# Fitting an antibody Fv to dihydroneopterin aldolase

This site on dihydroneopterin aldolase mixes arginines and glutamates with exposed aromatic and aliphatic side chains, spread over a short helix, a strand and nearby loops. A binder has to cover the nonpolar surface while accommodating charges of both signs.

Target sequence: MSLDRIILRGMQFYGFHGVNPEERRLGQPFIVDLEAELDLATAGESDRLQDTVSYTHLYRVVKTVVEGEPRNLLENAASAIARGVFDQHPAVQAVRVRVQKPRPPIRGSVVEAAEVDIYRTRDDWRQFGSTVVTS

Starting Fv: VH: QVQLQQSGPRLVRPSQTLSLTCAISGDSISKRRVEWSWIRQSPSRGLEWLGRTWYTRIWPNDYAVSVKSRITVNPDTSRNQFTLQLNSVTPEDTALYYCARTEFSEDNSLDEYWGQGTLVTVSS VL: QSALTQPASVSGSPGQSITISCTGTSSLFRNEYDLTWYQQHPDKAPKVLLYYANKRASGVSSRFSGSKSGNTASLTISGLQAEDQADYHCSSLLGSGGLVFGGGTKLTVL

Structure prediction before any mutation:
Amino acid sequence: MSLDRIILRGMQFYGFHGVNPEERRLGQPFIVDLEAELDLATAGESDRLQDTVSYTHLYRVVKTVVEGEPRNLLENAASAIARGVFDQHPAVQAVRVRVQKPRPPIRGSVVEAAEVDIYRTRDDWRQFGSTVVTS
Amino acid sequence: QVQLQQSGPRLVRPSQTLSLTCAISGDSISKRRVEWSWIRQSPSRGLEWLGRTWYTRIWPNDYAVSVKSRITVNPDTSRNQFTLQLNSVTPEDTALYYCARTEFSEDNSLDEYWGQGTLVTVSS
Amino acid sequence: QSALTQPASVSGSPGQSITISCTGTSSLFRNEYDLTWYQQHPDKAPKVLLYYANKRASGVSSRFSGSKSGNTASLTISGLQAEDQADYHCSSLLGSGGLVFGGGTKLTVL
């Protein structure tokens, strides 16, 4: 059975991720969607903030990664967001992360956006992520 | 042909604000793919990058950690120039100050111009 | 301690080849596009000599070449000439934005 979701859509940031010189030097906007899957039944009954996961804390995980150290690949940025959510929010069982670099308004571009969409479960993360730690 | 002309005071008292201007001719300050920077040079510290601004429909800023609490770099689009403001100066801020323009062409080649330099002395 | 280390001085005779090194920490030079070399004659502003580690700026002689291996960048000047006597600076883009410069290298042509 699928779990309930907390969803943050259209989070906008400015970052320096990419391999091209302009991307690394001048940066660009990024748009992130995050879906955190967890059981919300307890919070639905109790109406207590401590029984759920804070939307503000989820946003800060995303902000820390996207506005942090530049990464070469969107895949790496998305994976870092997922890891941050799992590390900081034990109740979250799965995440979907979409990281988009929208087309710059420069004429002549044939690509409107580049986007990575990943899905990770905590069980998958435990199996692979916890046994490999590299810098 | 793009040229950078610097202006500003050459002597500033400790605790005052150092203000310098870099005027651009032959190009627009609002050009995309261009970075506008301030760098200073002293015998004891060598070249030090201070900060920058650039245009992406907004004007982001980026400042060196060592001066971040005291520095502002501002565009002035109406006068086609950009400014450096450094607050609460001390004698350690005595240096030759440069402005610079770095352009990234669509083929990713780099073109960079520096102003002539302004020697600023901070002393009582 | 600068994050980029250059020798303070190097010297050579006309016609020789010389190499100036620039060594960064493991967090620098992650991408060749981060690295720029500058030439600065006395009483003049620095000018870009090489960018992206090994691409010559417009008007720069093919006697100037660059390379990068791990955390060390190298500027090589072949066929040394009197006008090559100058200060040479390397720089790197920081991961969090901004730039850092090496301490500079004074080249003397004997």
């Amino acid at each position: 059975m699928s779990l309930d979701r907390i969803i943050l859509r259209g989070m906008q940031f400015y970052g320096f991720h990419g391999v091209n010189p302009e991307e690394r030097r001048l940066g660009q906007p990024f748009i992130v969607d995050l879906e955190a899957e967890l059981d919300l039944a307890t919070a639905g009954e109790s109406d207590r903030l401590q029984d759920t996961v804070s939307y503000t804390h989820l946003y800060r995980v995303v902000k820390t990664v996207v506005e942090g150290e530049p990464r070469n690949l969107l895949e790496n940025a998305a994976s870092a967001i997922a890891r941050g959510v799992f590390d900081q929010h034990p109740a979250v069982q799965a995440v979907r992360v979409r990281v988009q670099k929208p087309r710059p308004p420069i004429r002549g571009s044939v690509v409107e956006a580049a986007e990575v969409d990943i899905y990770r479960t905590r069980d998958d993360w435990r199996q692979f992520g916890s046994t490999v730690v590299t810098s | 042909q793009v040229q950078l002309q610097q202006s500003g005071p050459r002597l500033v008292r400790p605790s005052q604000t150092l203000s310098l201007t870099c005027a651009i001719s032959g190009d627009s300050i609002s050009k995309r793919r261009v970075e506008w920077s301030w760098i200073r040079q002293s015998p004891s510290r060598g070249l030090e990058w201070l900060g920058r601004t650039w245009y992406t429909r907004i004007w982001p800023n980026d400042y060196a950690v060592s001066v971040k609490s005291r520095i502002t770099v501002n565009p002035d689009t109406s006068r086609n120039q950009f400014t450096l403001q450094l607050n609460s100066v001390t004698p350690e801020d005595t240096a030759l100050y440069y402005c610079a323009r770095t352009e990234f062409s669509e083929d990713n080649s780099l073109d960079e111009y520096w102003g002539q330099g302004t020697l600023v002395t901070v002393s009582s | 301690q600068s994050a980029l280390t250059q020798p303070a001085s190097v010297s050579g005779s006309p016609g020789q080849s010389i190499t100036i090194s620039c060594t960064g920490t493991s967090s620098l030079f992650r991408n060749e596009y981060d690295l720029t070399w500058y030439q600065q004659h006395p009483d003049k502003a620095p000018k870009v000599l090489l960018y992206y580690a090994n691409k010559r700026a417009s008007g720069v002689s093919s006697r100037f070449s660059g390379s990068k291996s791990g955390n060390t960048a190298s500027l090589t000047i072949s066929g040394l000439q009197a006008e090559d006597q100058a200060d040479y600076h390397c720089s790197s883009l920081l991961g969090s934005g901004g730039l850092v410069f090496g301490g500079g290298t004074k080249l003397t042509v004997l």

Nothing here is measured: both the structures and the verdict on each mutant come from computational prediction. Numbering is sequential along each chain, and binder residues are marked VH or VL. Each mutant is compared with the parent sequence, the best design up to that point.

## CDR-H2 beside the strand and helix

VH Thr56→Phe is predicted to be neutral, and the parent sequence stays. The threonine only grazes target Tyr14, whereas the ring reaches target Gln28 and Pro29, and VH Pro60 settles against Tyr14. The added contact brings no evident benefit.

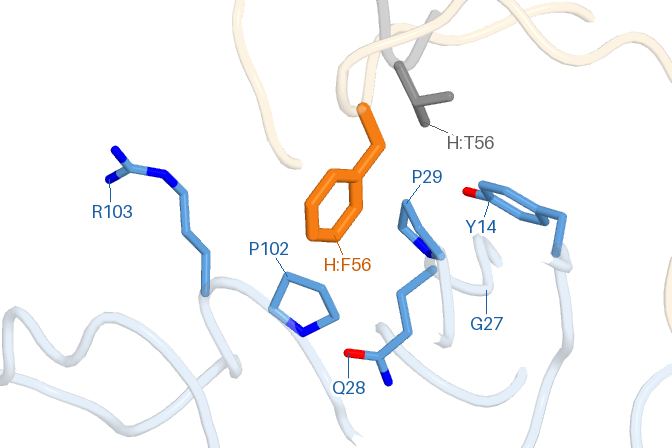
VH Thr56→Phe, with the old side chain in gray, the new one in orange, and target Tyr14, Gln28, Pro29 and their neighbours in blue. The close-ups each come from a single predicted structure, whose polar contacts are dashed; the text counts only contacts that most of the models share.

VH Arg52→Leu underperforms severely in silico and is dropped. The arginine hydrogen-bonds to the backbone of target Arg25, despite lying near that residue's positive charge. Leucine would remove the repulsion but cannot make the bond. The mutant has no reliable pose, so the importance of that polar contact is only an inference.

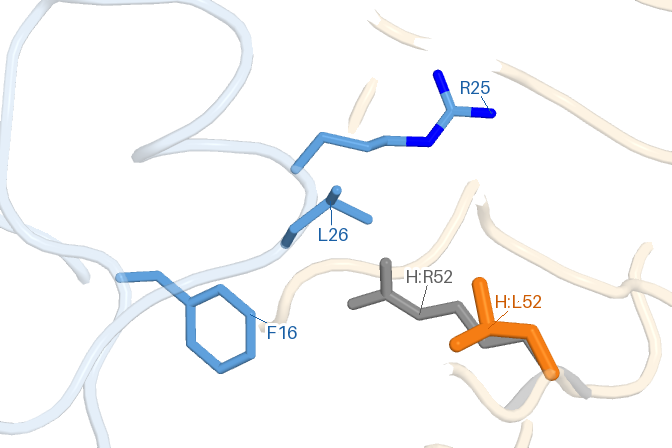
VH Arg52→Leu, laid onto the parent's pose beside target Phe16, Arg25 and Leu26.

## CDR-L1 at the target's loop

VL Arg30→Thr is predicted to be tolerated, without a gain, and is not kept. The arginine forms a salt bridge with target Glu69 and a hydrogen bond to the Pro70 backbone, but also sits near target Arg24. Threonine merely brushes Arg24, and VL Leu99 loses contact with target Arg25. Relief from repulsion may offset the lost bonds.

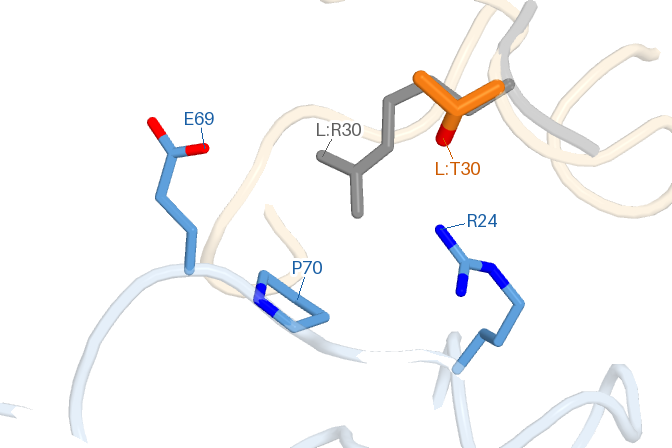
VL Arg30→Thr with target Arg24, Glu69 and Pro70.

## CDR-H2 and CDR-L3 around the helix

The double mutant VH Pro60→Ile with VL Leu93→Ala comes out ahead in the prediction and becomes the parent sequence. In CDR-H2, isoleucine rests against target Tyr14, which proline scarcely reaches. In CDR-L3, alanine gives up most of leucine's contact with target Arg24 and Arg25.

The pose shifts. VH Arg52 moves its hydrogen bond from the backbone of target Arg25 to that of Leu26 and escapes the nearby positive charge. The VL Tyr33 backbone gains a hydrogen bond to target Arg25, while VH Glu35 loses its salt bridge there. Better coverage of Tyr14 or more room at the helix could be responsible, but neither mutation is tested alone.

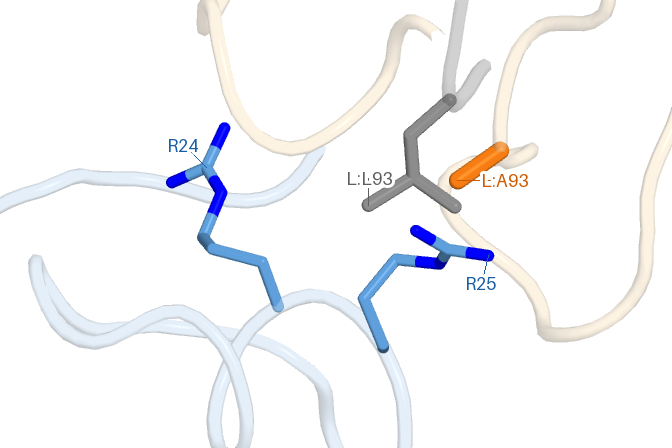
VL Leu93→Ala with target Arg24 and Arg25.

Pairing VH Arg52→Ser with VH Arg57→Lys is predicted to be deleterious, and neither is retained. Serine makes no lasting target contact, so arginine's hydrogen bond to the target Leu26 backbone goes. Lysine lies against target Arg103 and keeps the same pairing of like charges. The VL Tyr33 backbone bond is also lost, and gains elsewhere, including the restored VH Glu35 salt bridge, do not compensate. The earlier leucine mutant casts suspicion on VH position 52, though this pair cannot settle the matter.

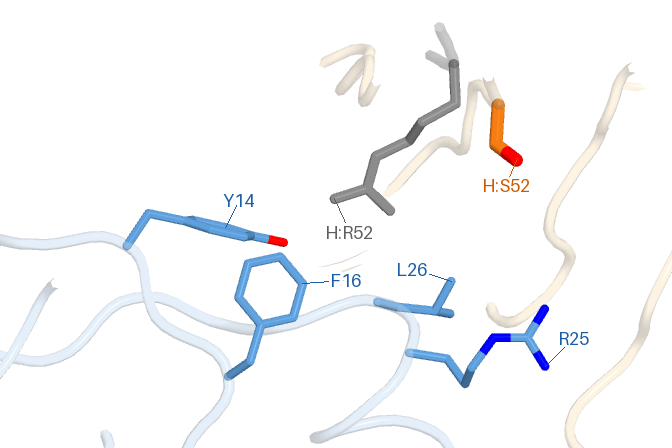
VH Arg52→Ser with target Tyr14, Phe16, Arg25 and Leu26.

## The VL edge of the interface

With VL Asn31→Asp, the Fv is expected to be a weaker binder, so the parent sequence stands. This CDR-L1 residue goes from resting against target Arg24 to forming a salt bridge with it, and VH Arg52 regains its bond to the target Arg25 backbone. However, VL Arg30 loses its salt bridge with target Glu69, and VL Tyr33 loses contact with target Asn20. The new charge pair seems to come at its neighbours' expense.

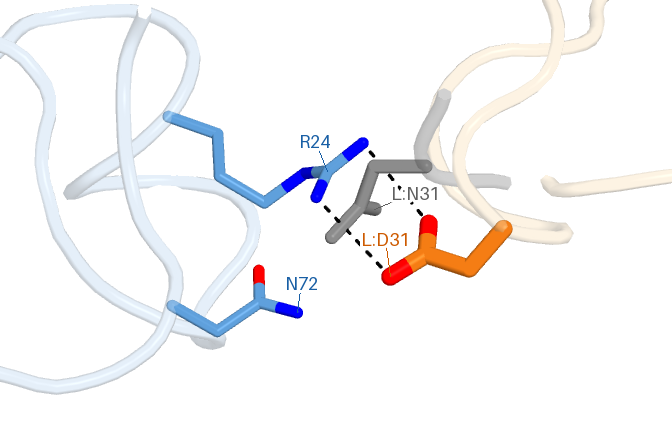
VL Asn31→Asp with target Arg24 and Asn72.

VL Gly95→Leu, in CDR-L3, comes out behind in the prediction and is set aside. Glycine lightly touches target Phe16, Gly68 and Pro70, while leucine presses against Glu69 and Pro70. The extra contact does not explain the decline. Perhaps the loop needs glycine's flexibility, or a hydrocarbon is a poor neighbour for the glutamate.

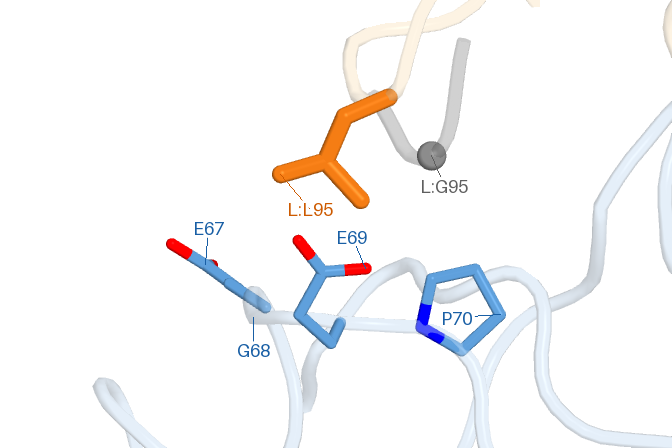
VL Gly95→Leu with target Glu67, Gly68, Glu69 and Pro70.

## CDR-H3 and CDR-L3

VH Phe104→Thr outperforms the parent sequence in silico and is carried forward. The CDR-H3 ring lies on target Arg25 and Leu26, whereas threonine sits against Pro21 and Glu22. Target Arg25 recovers its salt bridge with VH Glu35 and its backbone bond with VH Arg52, and VH Trp54 gains contact with target Phe16. In exchange, hydrogen bonds to the target are lost from VH Arg52 to Leu26, VH Trp54 to Tyr14 and VL Tyr33 to Arg25. A smaller side chain plausibly lets the helix seat more comfortably.

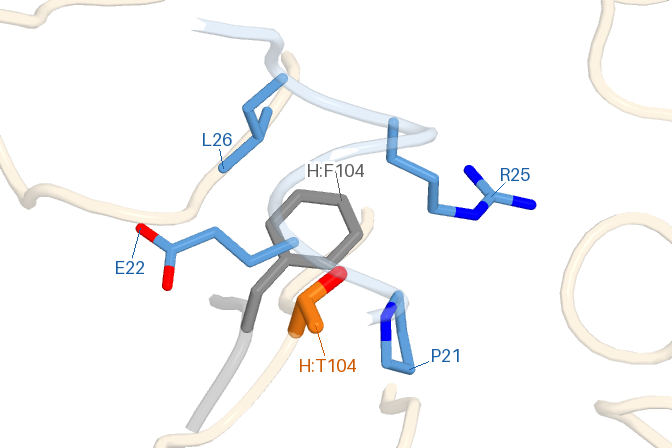
VH Phe104→Thr with target Pro21, Glu22, Arg25 and Leu26.

VL Gly97→Lys is predicted to be beneficial and joins the parent sequence. Glycine has no persistent target contact, and lysine only skims target Glu67 and Gly68. Attraction to the glutamate may help, although no salt bridge appears.

The effect could also be indirect. VH Trp54, VH Thr104 and VL Tyr52 gain contact with target Tyr14, Leu26 and Arg25, respectively. Meanwhile, VH Arg33 and VH Glu35 lose packing against the helix, and VH Arg52 loses its bond to the target backbone.

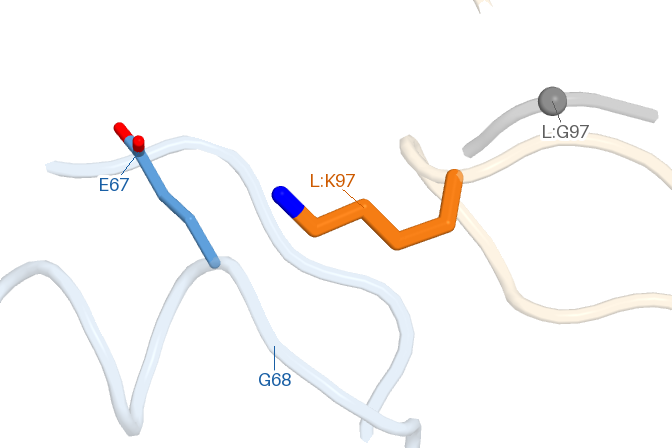
VL Gly97→Lys with target Glu67 and Gly68.

## CDR-H2 at the aromatic patch

VH Arg52→Gly is predicted to be highly damaging and is discarded. In this parent the arginine only brushes target Phe16, yet the mutant cannot be placed on the target with confidence. Direct contacts do not account for this. The arginine may support the surrounding binding surface, and glycine may also loosen the loop.

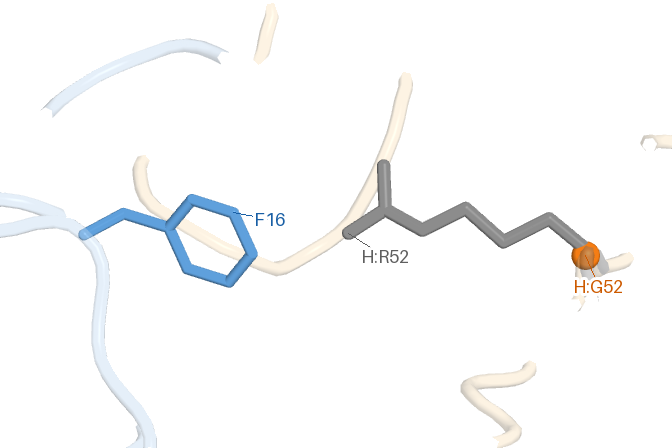
VH Arg52→Gly, laid onto the parent's pose beside target Phe16.

VH Thr56→Val comes out level in the prediction, so threonine remains. Both side chains rest on target Tyr14 and have nearly the same branched shape, which suggests that the hydroxyl contributes little.

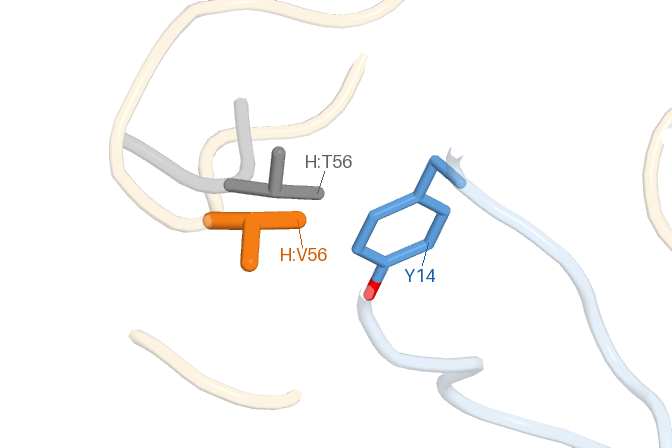
VH Thr56→Val with target Tyr14.

## Around target Pro21 and Arg25

The VL Tyr33→Arg mutant is expected to be a much weaker binder and is not kept. The CDR-L1 tyrosine spreads across target Val19, Asn20 and Pro21, and no dependable pose emerges with arginine. A flexible, charged side chain probably cannot replace that flat ring, particularly with target Arg24 nearby.

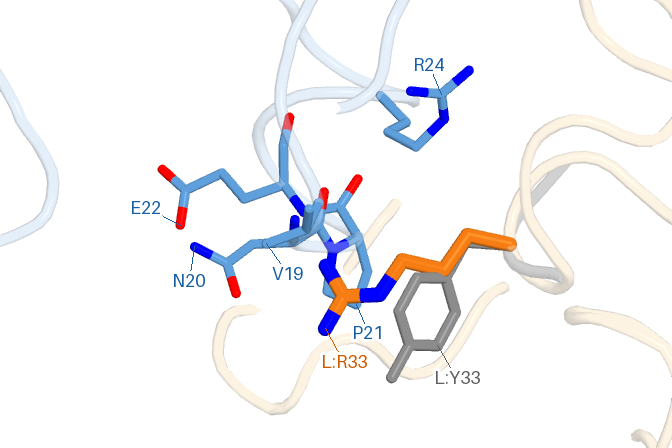
VL Tyr33→Arg, laid onto the parent's pose beside target Val19, Asn20, Pro21, Glu22 and Arg24.

VH Thr102→Tyr, in CDR-H3, underperforms in silico, leaving the parent sequence unchanged. Threonine hardly reaches target Arg25. Tyrosine lies against it, but VL Tyr52 loses its own contact there, even as VH Arg33 regains packing on target Glu22. The new ring may compete for space around Arg25.

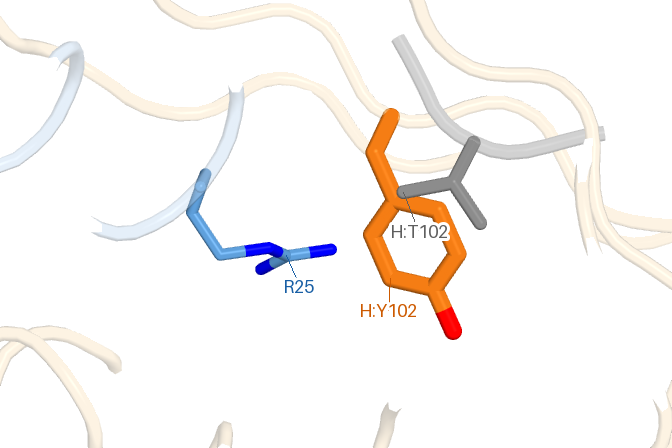
VH Thr102→Tyr with target Arg25.

In the same loop, VH Leu110→Ile is predicted to be neutral and is not adopted. Moving the branch turns a glancing contact with target Arg25 into closer packing, which apparently adds little.

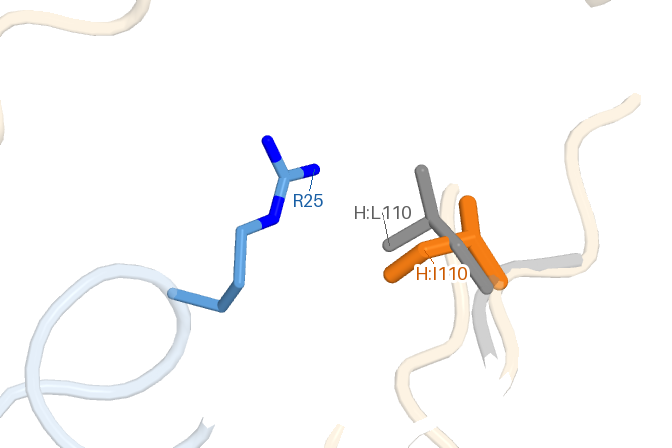
VH Leu110→Ile with target Arg25.

VL Tyr52→Phe, in CDR-L2, performs about as well as the parent sequence in silico, and tyrosine stays. Phenylalanine keeps the contact with target Pro21 but loses that with Arg25, which instead meets the VL Tyr33 backbone and VL Ala93. The hydroxyl appears dispensable, perhaps because these neighbours compensate.

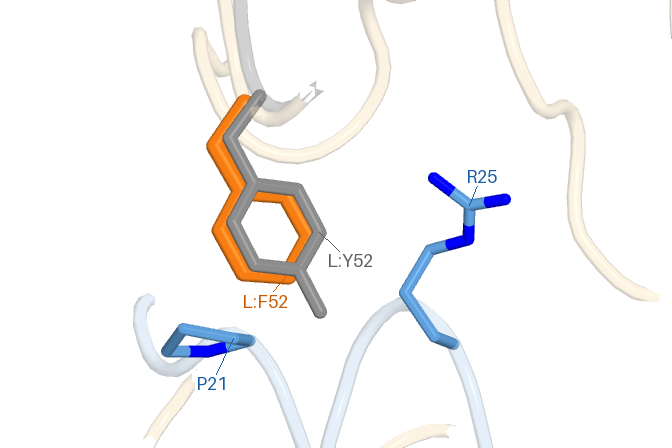
VL Tyr52→Phe with target Pro21 and Arg25.

## The whole interface

The best design of the series carries VH Pro60→Ile, VH Phe104→Thr, VL Leu93→Ala and VL Gly97→Lys. It comes out far ahead of the start in the prediction, with moderate confidence in its modelled interface.

Final Fv: VH: QVQLQQSGPRLVRPSQTLSLTCAISGDSISKRRVEWSWIRQSPSRGLEWLGRTWYTRIWINDYAVSVKSRITVNPDTSRNQFTLQLNSVTPEDTALYYCARTETSEDNSLDEYWGQGTLVTVSS VL: QSALTQPASVSGSPGQSITISCTGTSSLFRNEYDLTWYQQHPDKAPKVLLYYANKRASGVSSRFSGSKSGNTASLTISGLQAEDQADYHCSSALGSKGLVFGGGTKLTVL

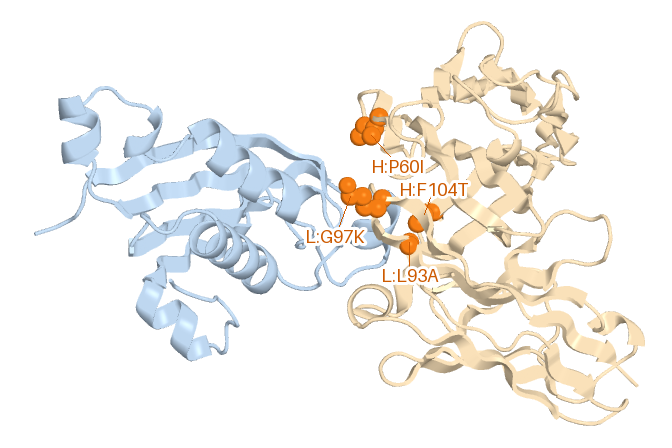
The final complex, with the target in pale blue, the binder in pale orange and side chains that differ from the start as orange spheres.

The predictions favor a binder that covers two nonpolar patches. VH Trp54 spans target Tyr14, Phe16 and Leu26, joined at Tyr14 by VH Ile60 and a threonine or valine at VH 56. Target Pro21 is met by VL Tyr33, VH Asn108 and either tyrosine or phenylalanine at VL 52. Complementary charges surround these patches: VH Arg33 pairs with target Glu22, VL Asp34 with target Arg24, and VL Arg30, replaceable in the starting design, with target Glu69.

They also favor small threonines over aromatic rings at VH 102 and 104, lysine at VL 97, and alanine at VL 93 in combination with VH Ile60. Arginine is preferred at VH 52 even where its direct contact is slight. The changes to avoid are replacing that arginine, introducing aspartate at VL 31 or arginine at VL 33, and adding bulk at VL 95. On this surface, an extra contact or salt bridge does not by itself predict a stronger binder.